# Redesigning a nanobody against a cysteine-rich CPCC domain

The target was a cysteine-rich CPCC domain-containing protein from Caulobacter, possibly just one domain of it.

Target sequence: MACACCGYVGLVERGSYEICRICFWEDDPFQFANPTCCGGANPPSLVEAQRSYAEHGVGELRFASNVRKVRWTDRKDRAWRPFEDGDHISTGTLADFDGVPYWMRNR

The starting design was a nanobody of 116 residues, numbered sequentially along the chain shown.

Starting design: EVQLVESGGGLVQAGGSLGLSCSASGLSAGPYSTGWYRQAPGKQREFVARIFLDGTTEYADTVKGRFTISRDNAKNTVYLQMNSLKPEDTAVYYCSSFDYSGGQYWGQGTLVTVSS

It sat on the target with its framework, CDR2 and CDR3. On the framework side, binder Tyr37, Arg45 and Trp106 packed against target Tyr17, while binder Phe47 covered target Gly40 and Ala41. In CDR2, binder Arg50 formed a salt bridge with target Glu26, Phe52 packed on target Phe63, and Glu58 paired with target Arg62. In CDR3, binder Phe98 and Tyr100 packed around target Phe24, and the backbones of Asp99, Tyr100 and Gly102 hydrogen-bonded to target Arg21. Binder Gln104 reached the backbone of target Tyr17 and Ile19.

The structures are computed models, and each change in binding was likewise judged by computation, never measured at the bench. Each step below was compared with the baseline, the best design up to that point.

## Step 1: Y100R

This mutation replaced a CDR3 tyrosine with arginine, and computed binding went down sharply. Tyr100 had packed on target Phe24 and Asn66, with its backbone hydrogen-bonded to target Arg21. Arg100 held no steady contact, although binder Tyr32 picked up target Asn66. A likely reason is that arginine gave up the aromatic ring and brought a positive charge towards target Arg21. The baseline stayed as it was.

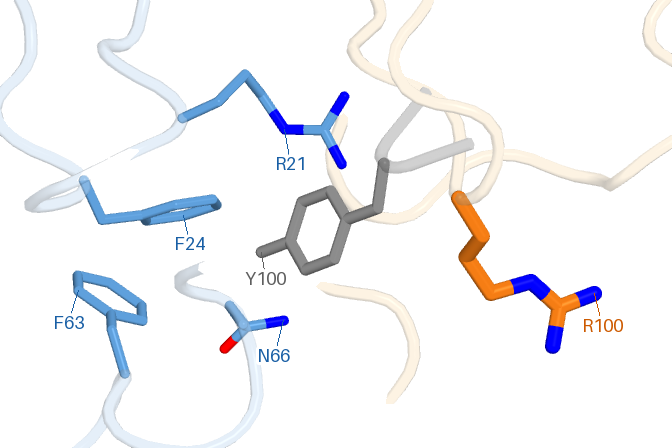
Close-up of Y100R with target Arg21, Phe24, Phe63 and Asn66; the old side chain is gray, the new one orange and the target's residues blue. Only one of the repeated predictions is pictured each time, with dashes for its possible hydrogen bonds; the text follows the consensus of the predictions, so the two can differ.

## Step 2: E58Y

Here a CDR2 glutamate became tyrosine, a change predicted to be harmless, with binding about level. Glu58 had formed a salt bridge with target Arg62; Tyr58 packed on target Pro43 instead. Binder Phe52 now packed on target Arg62, while binder Tyr100 lost target Phe24. The new ring packing probably made up for the lost charge pair. The mutation was not carried forward.

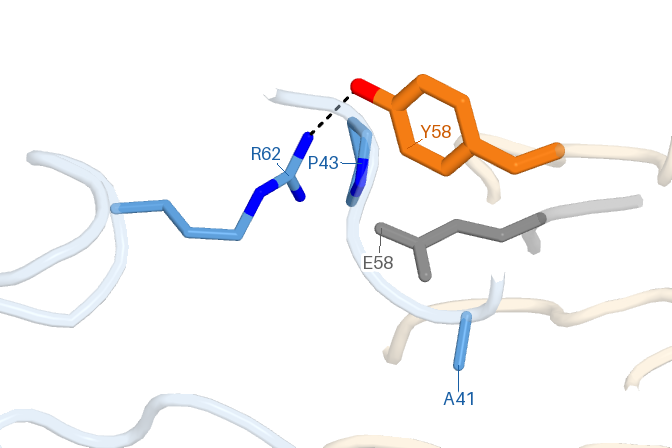
Close-up of E58Y with target Ala41, Pro43 and Arg62.

## Step 3: F52I

With isoleucine in place of phenylalanine in CDR2, the design was predicted to bind far more weakly. Phe52 had packed on target Phe63, whereas Ile52 made only slight contact with target Arg62. Binder Tyr32 moved onto target Phe63, and binder Tyr100 lost its packing on target Phe24 and Asn66. Isoleucine has no aromatic ring, which may be why it was a poor substitute here. The baseline was unchanged.

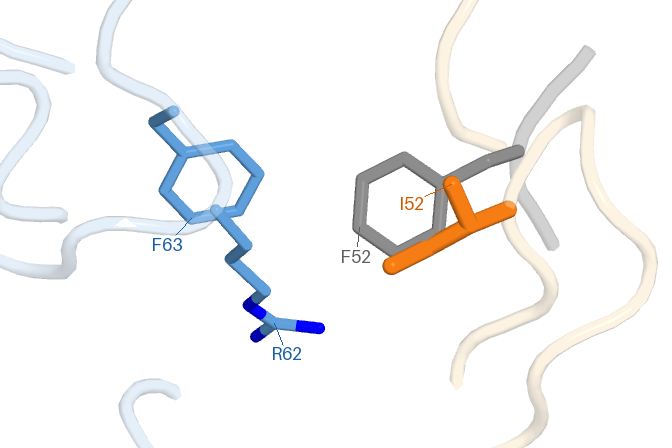
Close-up of F52I with target Arg62 and Phe63.

## Step 4: F52Y + E58Y + S101R

Two CDR2 mutations and one in CDR3 were made together, and predicted affinity rose clearly. Tyr52 packed on target Arg62, where Phe52 had packed on target Phe63. Tyr58 gave up the salt bridge with target Arg62, but its side chain hydrogen-bonded to the backbone of target Gly40 and it packed on target Asn42 and Pro43. Arg101 had no steady contact, and Ser101 had made little before it. Tyrosine can both stack and hydrogen-bond, which plausibly suited both CDR2 positions. E58Y alone had been neutral, so the gain came from the other mutations or from the combination; the run doesn't separate them. All three were carried forward as the new baseline.

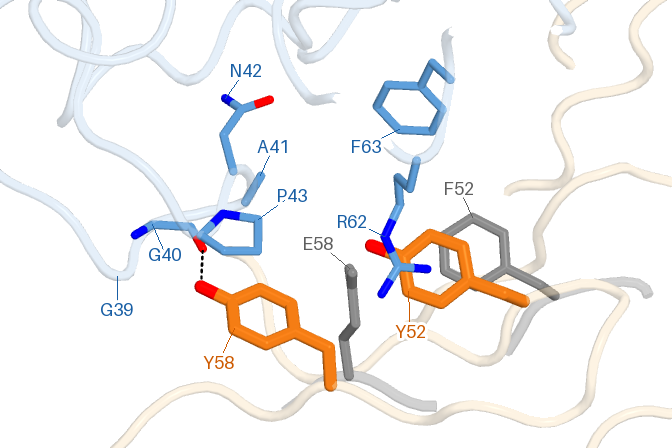
Close-up of E58Y and F52Y with target Gly39, Gly40, Ala41, Asn42, Pro43, Arg62 and Phe63.

## Step 5: Q104T

This CDR3 mutation shortened a glutamine to threonine, and computed binding went down. Gln104 had hydrogen-bonded through its side chain to the backbone of target Tyr17 and Ile19, and had packed on Ile19. Thr104 only grazed target Glu18 and Ile19. The shorter side chain probably could not reach the same partners. The baseline kept Gln104.

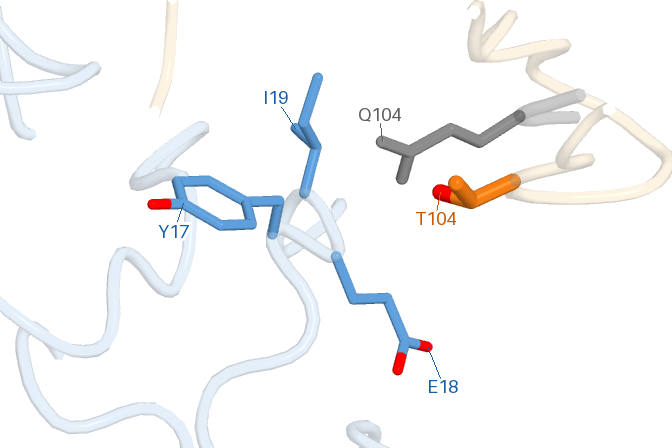
Close-up of Q104T with target Tyr17, Glu18 and Ile19.

## Step 6: Y32W + R50N + D99R

One mutation in each CDR was combined here, and the trio was predicted to be severely harmful. In the baseline, Tyr32 packed on target Phe63, Arg50 formed a salt bridge with target Glu26 and hydrogen-bonded to the backbone of target Ala41, and Asp99 lay near target Arg21. None of the three new side chains could be placed reliably. Uncharged asparagine cannot replace the salt bridge, a plausible part of the loss, but the three effects cannot be separated. None was kept.

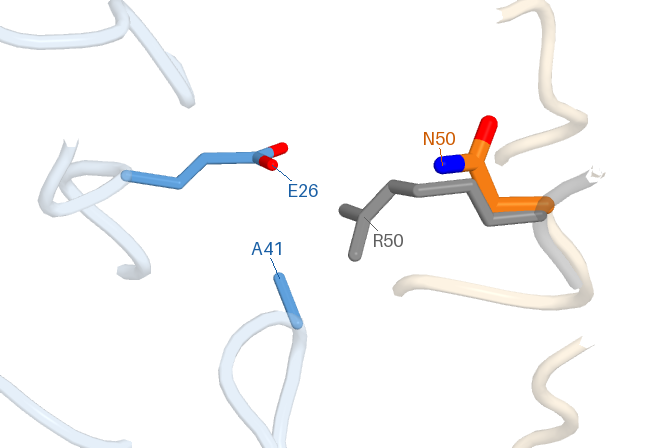
Close-up of R50N, laid onto the earlier design's pose, with target Glu26 and Ala41.

## Step 7: G103D

Aspartate replaced a CDR3 glycine, and predicted affinity held about level. Gly103 had scarcely met target Arg21, while Asp103 formed a salt bridge with it. Binder Asp54 also paired with target Arg62, and binder Phe98 gained target Phe63. Against that, binder Tyr100 lost target Phe24, and Gln104 lost its contacts with target Ile19. The gains and losses may have cancelled out. The baseline stayed put.

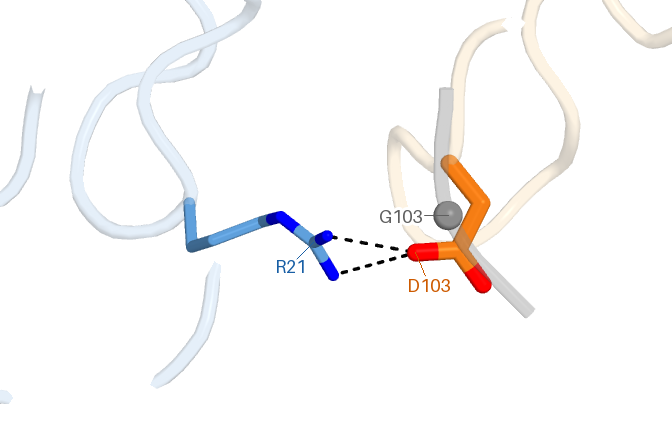
Close-up of G103D with target Arg21.

## Step 8: R50K + Y52W + D99R

Two CDR2 mutations and one in CDR3 were tried together, and this version was predicted to bind more weakly. Lys50 kept both the salt bridge with target Glu26 and the hydrogen bond to the backbone of target Ala41. Trp52 still packed on target Arg62. Arg99 had no steady contact. The retained contacts don't explain the drop; like charges on Arg99 and target Arg21 are one possibility, though no single mutation can be blamed. The baseline was retained.

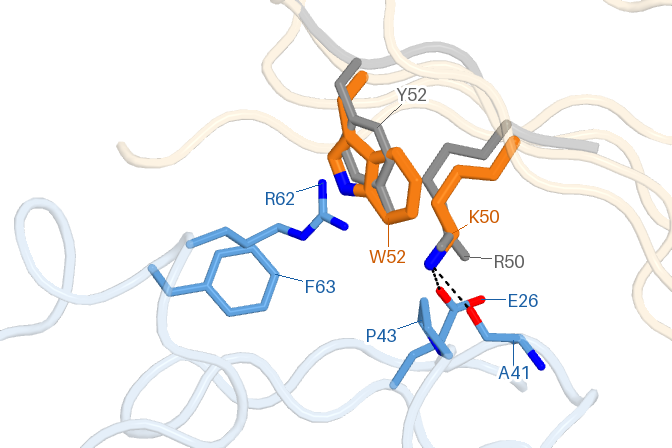
Close-up of R50K and Y52W with target Glu26, Ala41, Pro43, Arg62 and Phe63.

## Step 9: R50S + Y52K + Y100T

This set changed two CDR2 residues and one in CDR3, and computed binding fell steeply. Arg50 had held target Glu26 and Ala41, Tyr52 had packed on target Arg62, and Tyr100 had contacted target Arg21, Phe24 and Asn66. None of the replacements settled into a reliable position. Together they removed a positive charge facing target Glu26 and two aromatic rings, which probably hurt, but their shares are unknown. The baseline carried on unaltered.

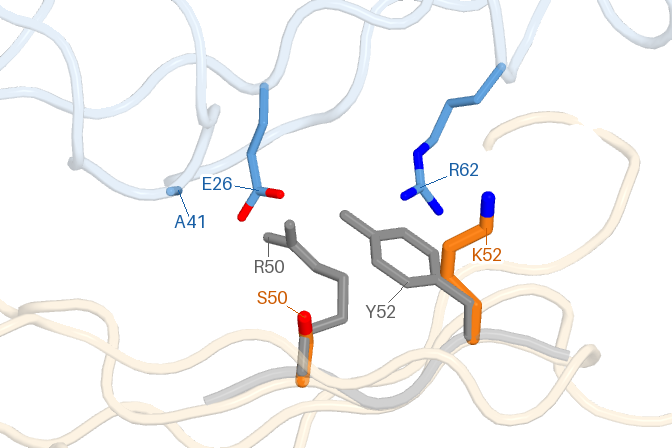
Close-up of Y52K and R50S, laid onto the earlier design's pose, with target Glu26, Ala41 and Arg62.

## Step 10: Q104R

Arginine took the place of Gln104 in CDR3, with no real change in predicted affinity. Its side chain kept the hydrogen bond to the backbone of target Tyr17, packed on that residue and formed a salt bridge with target Glu26. It gave up target Ile19. The new charge pair probably offset that loss. Gln104 remained in the baseline.

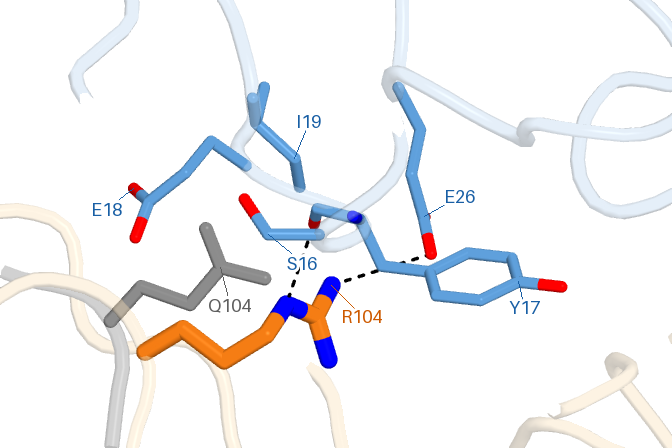
Close-up of Q104R with target Ser16, Tyr17, Glu18, Ile19 and Glu26.

## Step 11: Y32D + Y58F + Q104S

This trio, one mutation per CDR, was predicted to be very harmful. Asp32 lost the packing on target Phe63 and only brushed target Asn66. Phe58 still packed on target Asn42 and Pro43 but lost the hydrogen bond to the backbone of target Gly40. Ser104 kept little more than a touch of target Ile19. Each change removed a contact, consistent with the drop, but the split between them is unknown. None was adopted.

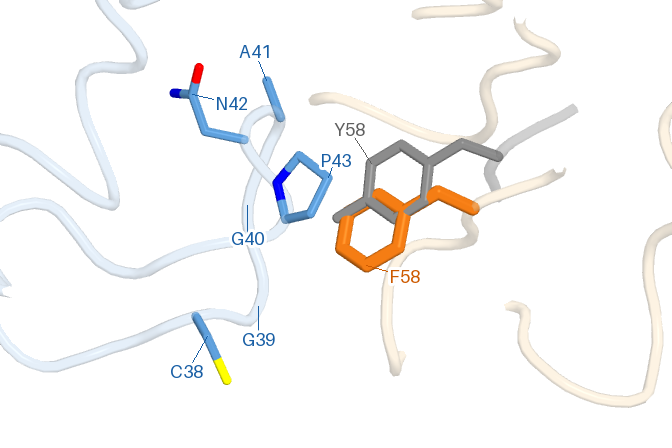
Close-up of Y58F with target Cys38, Gly39, Gly40, Ala41, Asn42 and Pro43.

## Step 12: Y52L + Y100H + G103D

One CDR2 and two CDR3 mutations were joined, and the combination was predicted to bind far more weakly. Leu52 still packed on target Arg62, and Asp103 formed a salt bridge with target Arg21. His100 hydrogen-bonded to target Asn66 through its backbone but lost the packing on target Phe24 and Asn66. Since G103D alone had been neutral, the loss of aromatic character at 52 or of packing at 100 is a more likely cause, though neither was isolated here. The baseline did not move.

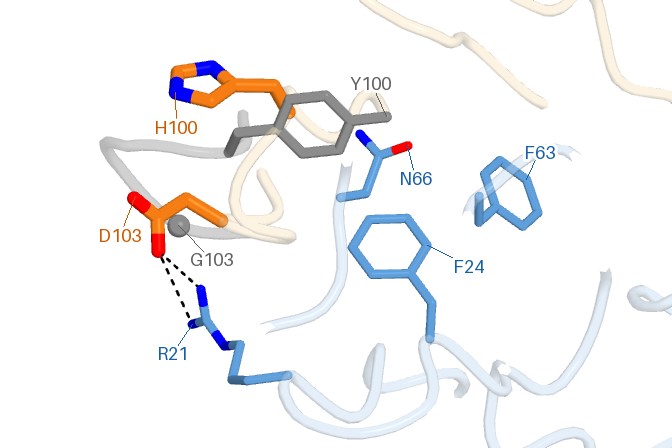
Close-up of Y100H and G103D with target Arg21, Phe24, Phe63 and Asn66.

## Step 13: G103N

Asparagine at this CDR3 position left computed binding essentially flat. Asn103 hydrogen-bonded to target Arg21, which Gly103 had hardly met. Binder Phe98 gained target Phe63, while binder Tyr100 lost target Phe24 and Gln104 lost its hydrogen bond to target Ile19. As with aspartate, the new polar contact was probably balanced by losses nearby. Gly103 stayed in the baseline.

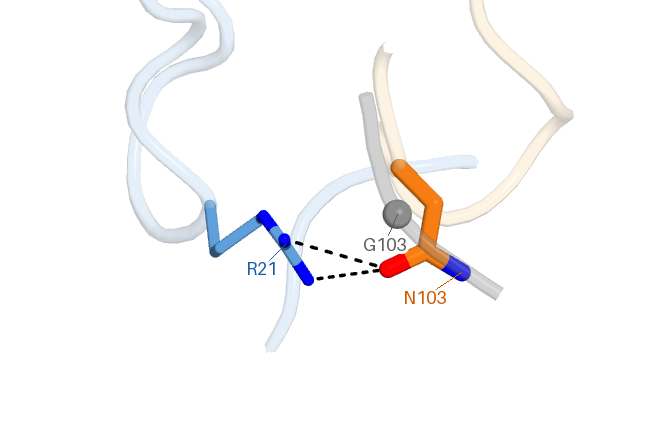
Close-up of G103N with target Arg21.

## Step 14: Y58R

This mutation put arginine at CDR2 position 58, and predicted affinity fell heavily. Arg58 kept the hydrogen bond to the backbone of target Gly40 and the packing on target Pro43 but lost target Asn42. Binder Arg50 also lost its hydrogen bond to target Ala41. A positive charge near target Arg62 is a plausible further cost, as the lost contacts alone look modest for so large a drop. The baseline kept Tyr58.

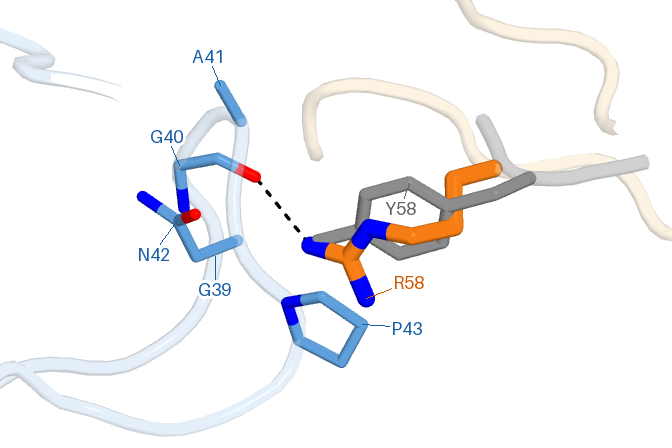
Close-up of Y58R with target Gly39, Gly40, Ala41, Asn42 and Pro43.

## Step 15: Y52L

Leucine was tested on its own at CDR2 position 52, and it was predicted to be strongly harmful. Tyr52 had packed on target Arg62, whereas Leu52 packed on target Phe63. The side chain was still in contact, so the likely cost was the aromatic ring, which can stack on arginine in a way leucine cannot. The baseline held.

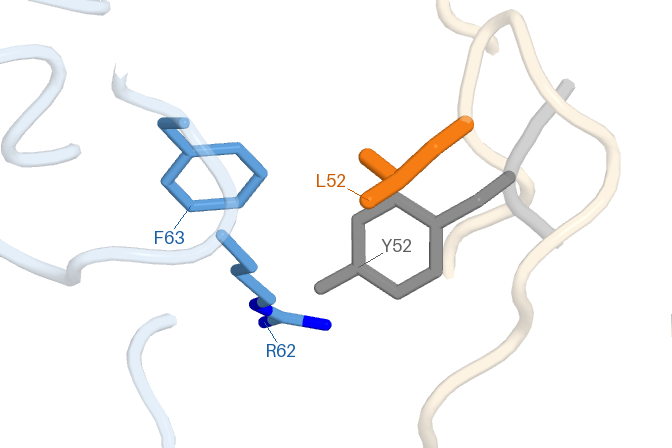
Close-up of Y52L with target Arg62 and Phe63.

## Step 16: Y32V

Valine replaced tyrosine in CDR1, and computed binding went up clearly. Val32 kept the packing on target Phe63, and binder Phe98 now joined it there. The backbone of binder Tyr100 gained a hydrogen bond to target Asn66, while Tyr100 lost target Phe24 and Gln104 lost target Ile19. Similar shifts had accompanied the neutral mutations at 103, so they don't explain the gain; a small, nonpolar side chain may simply suit target Phe63. Y32V was carried forward into the baseline.

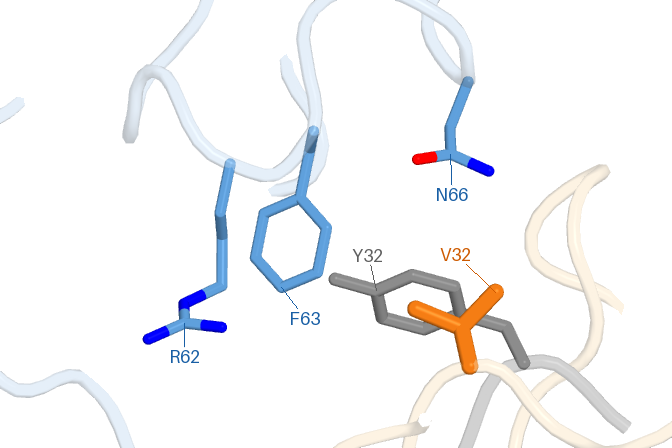
Close-up of Y32V with target Arg62, Phe63 and Asn66.

## The final design

The best design of the run carried Y32V + F52Y + E58Y + S101R and was predicted to bind far more tightly than the start. The model placed its interface with confidence, but whether it truly binds is unknown.

Final design: EVQLVESGGGLVQAGGSLGLSCSASGLSAGPVSTGWYRQAPGKQREFVARIYLDGTTYYADTVKGRFTISRDNAKNTVYLQMNSLKPEDTAVYYCSSFDYRGGQYWGQGTLVTVSS

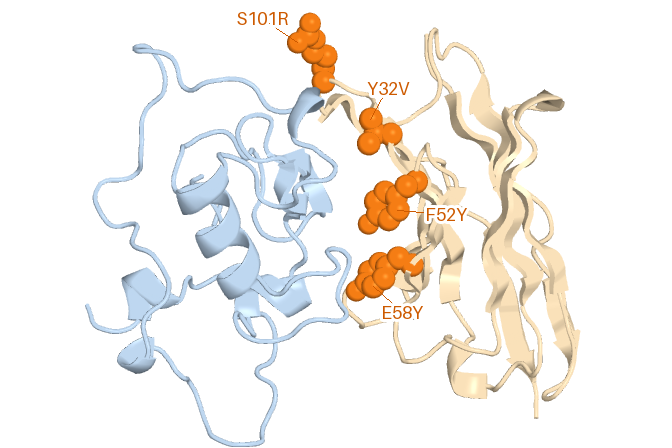
The whole final complex, with the target pale blue, the binder pale orange and the side chains that differ from the start shown as orange spheres.

## What this target wants from a binder

The predictions favor an aromatic side chain at binder position 52, beside target Arg62 and Phe63. Isoleucine and leucine each failed there alone, and tyrosine was part of a successful set. Position 58 favors tyrosine, which can pack on target Asn42 and Pro43 and hydrogen-bond to the backbone of Gly40. Its benefit showed only in combination, but arginine there was clearly disfavored.

Tyr100 is best left alone: arginine failed by itself, and threonine and histidine appeared only in losing sets. Position 104 calls for a long, polar side chain that reaches the backbone of target Tyr17. Glutamine and arginine were about equal, while threonine was too short. At position 32, facing target Phe63, small and nonpolar valine was favored over tyrosine; tryptophan and aspartate were tried only in losing combinations.

Binder Arg50, paired with target Glu26, looks worth keeping, though its replacements were never tested singly. Position 103 tolerates glycine, aspartate or asparagine, so a new polar contact with target Arg21 brings no predicted gain by itself. D99R is best avoided near that same arginine, with the caution that it was tested only alongside other mutations. The value of S101R remains open.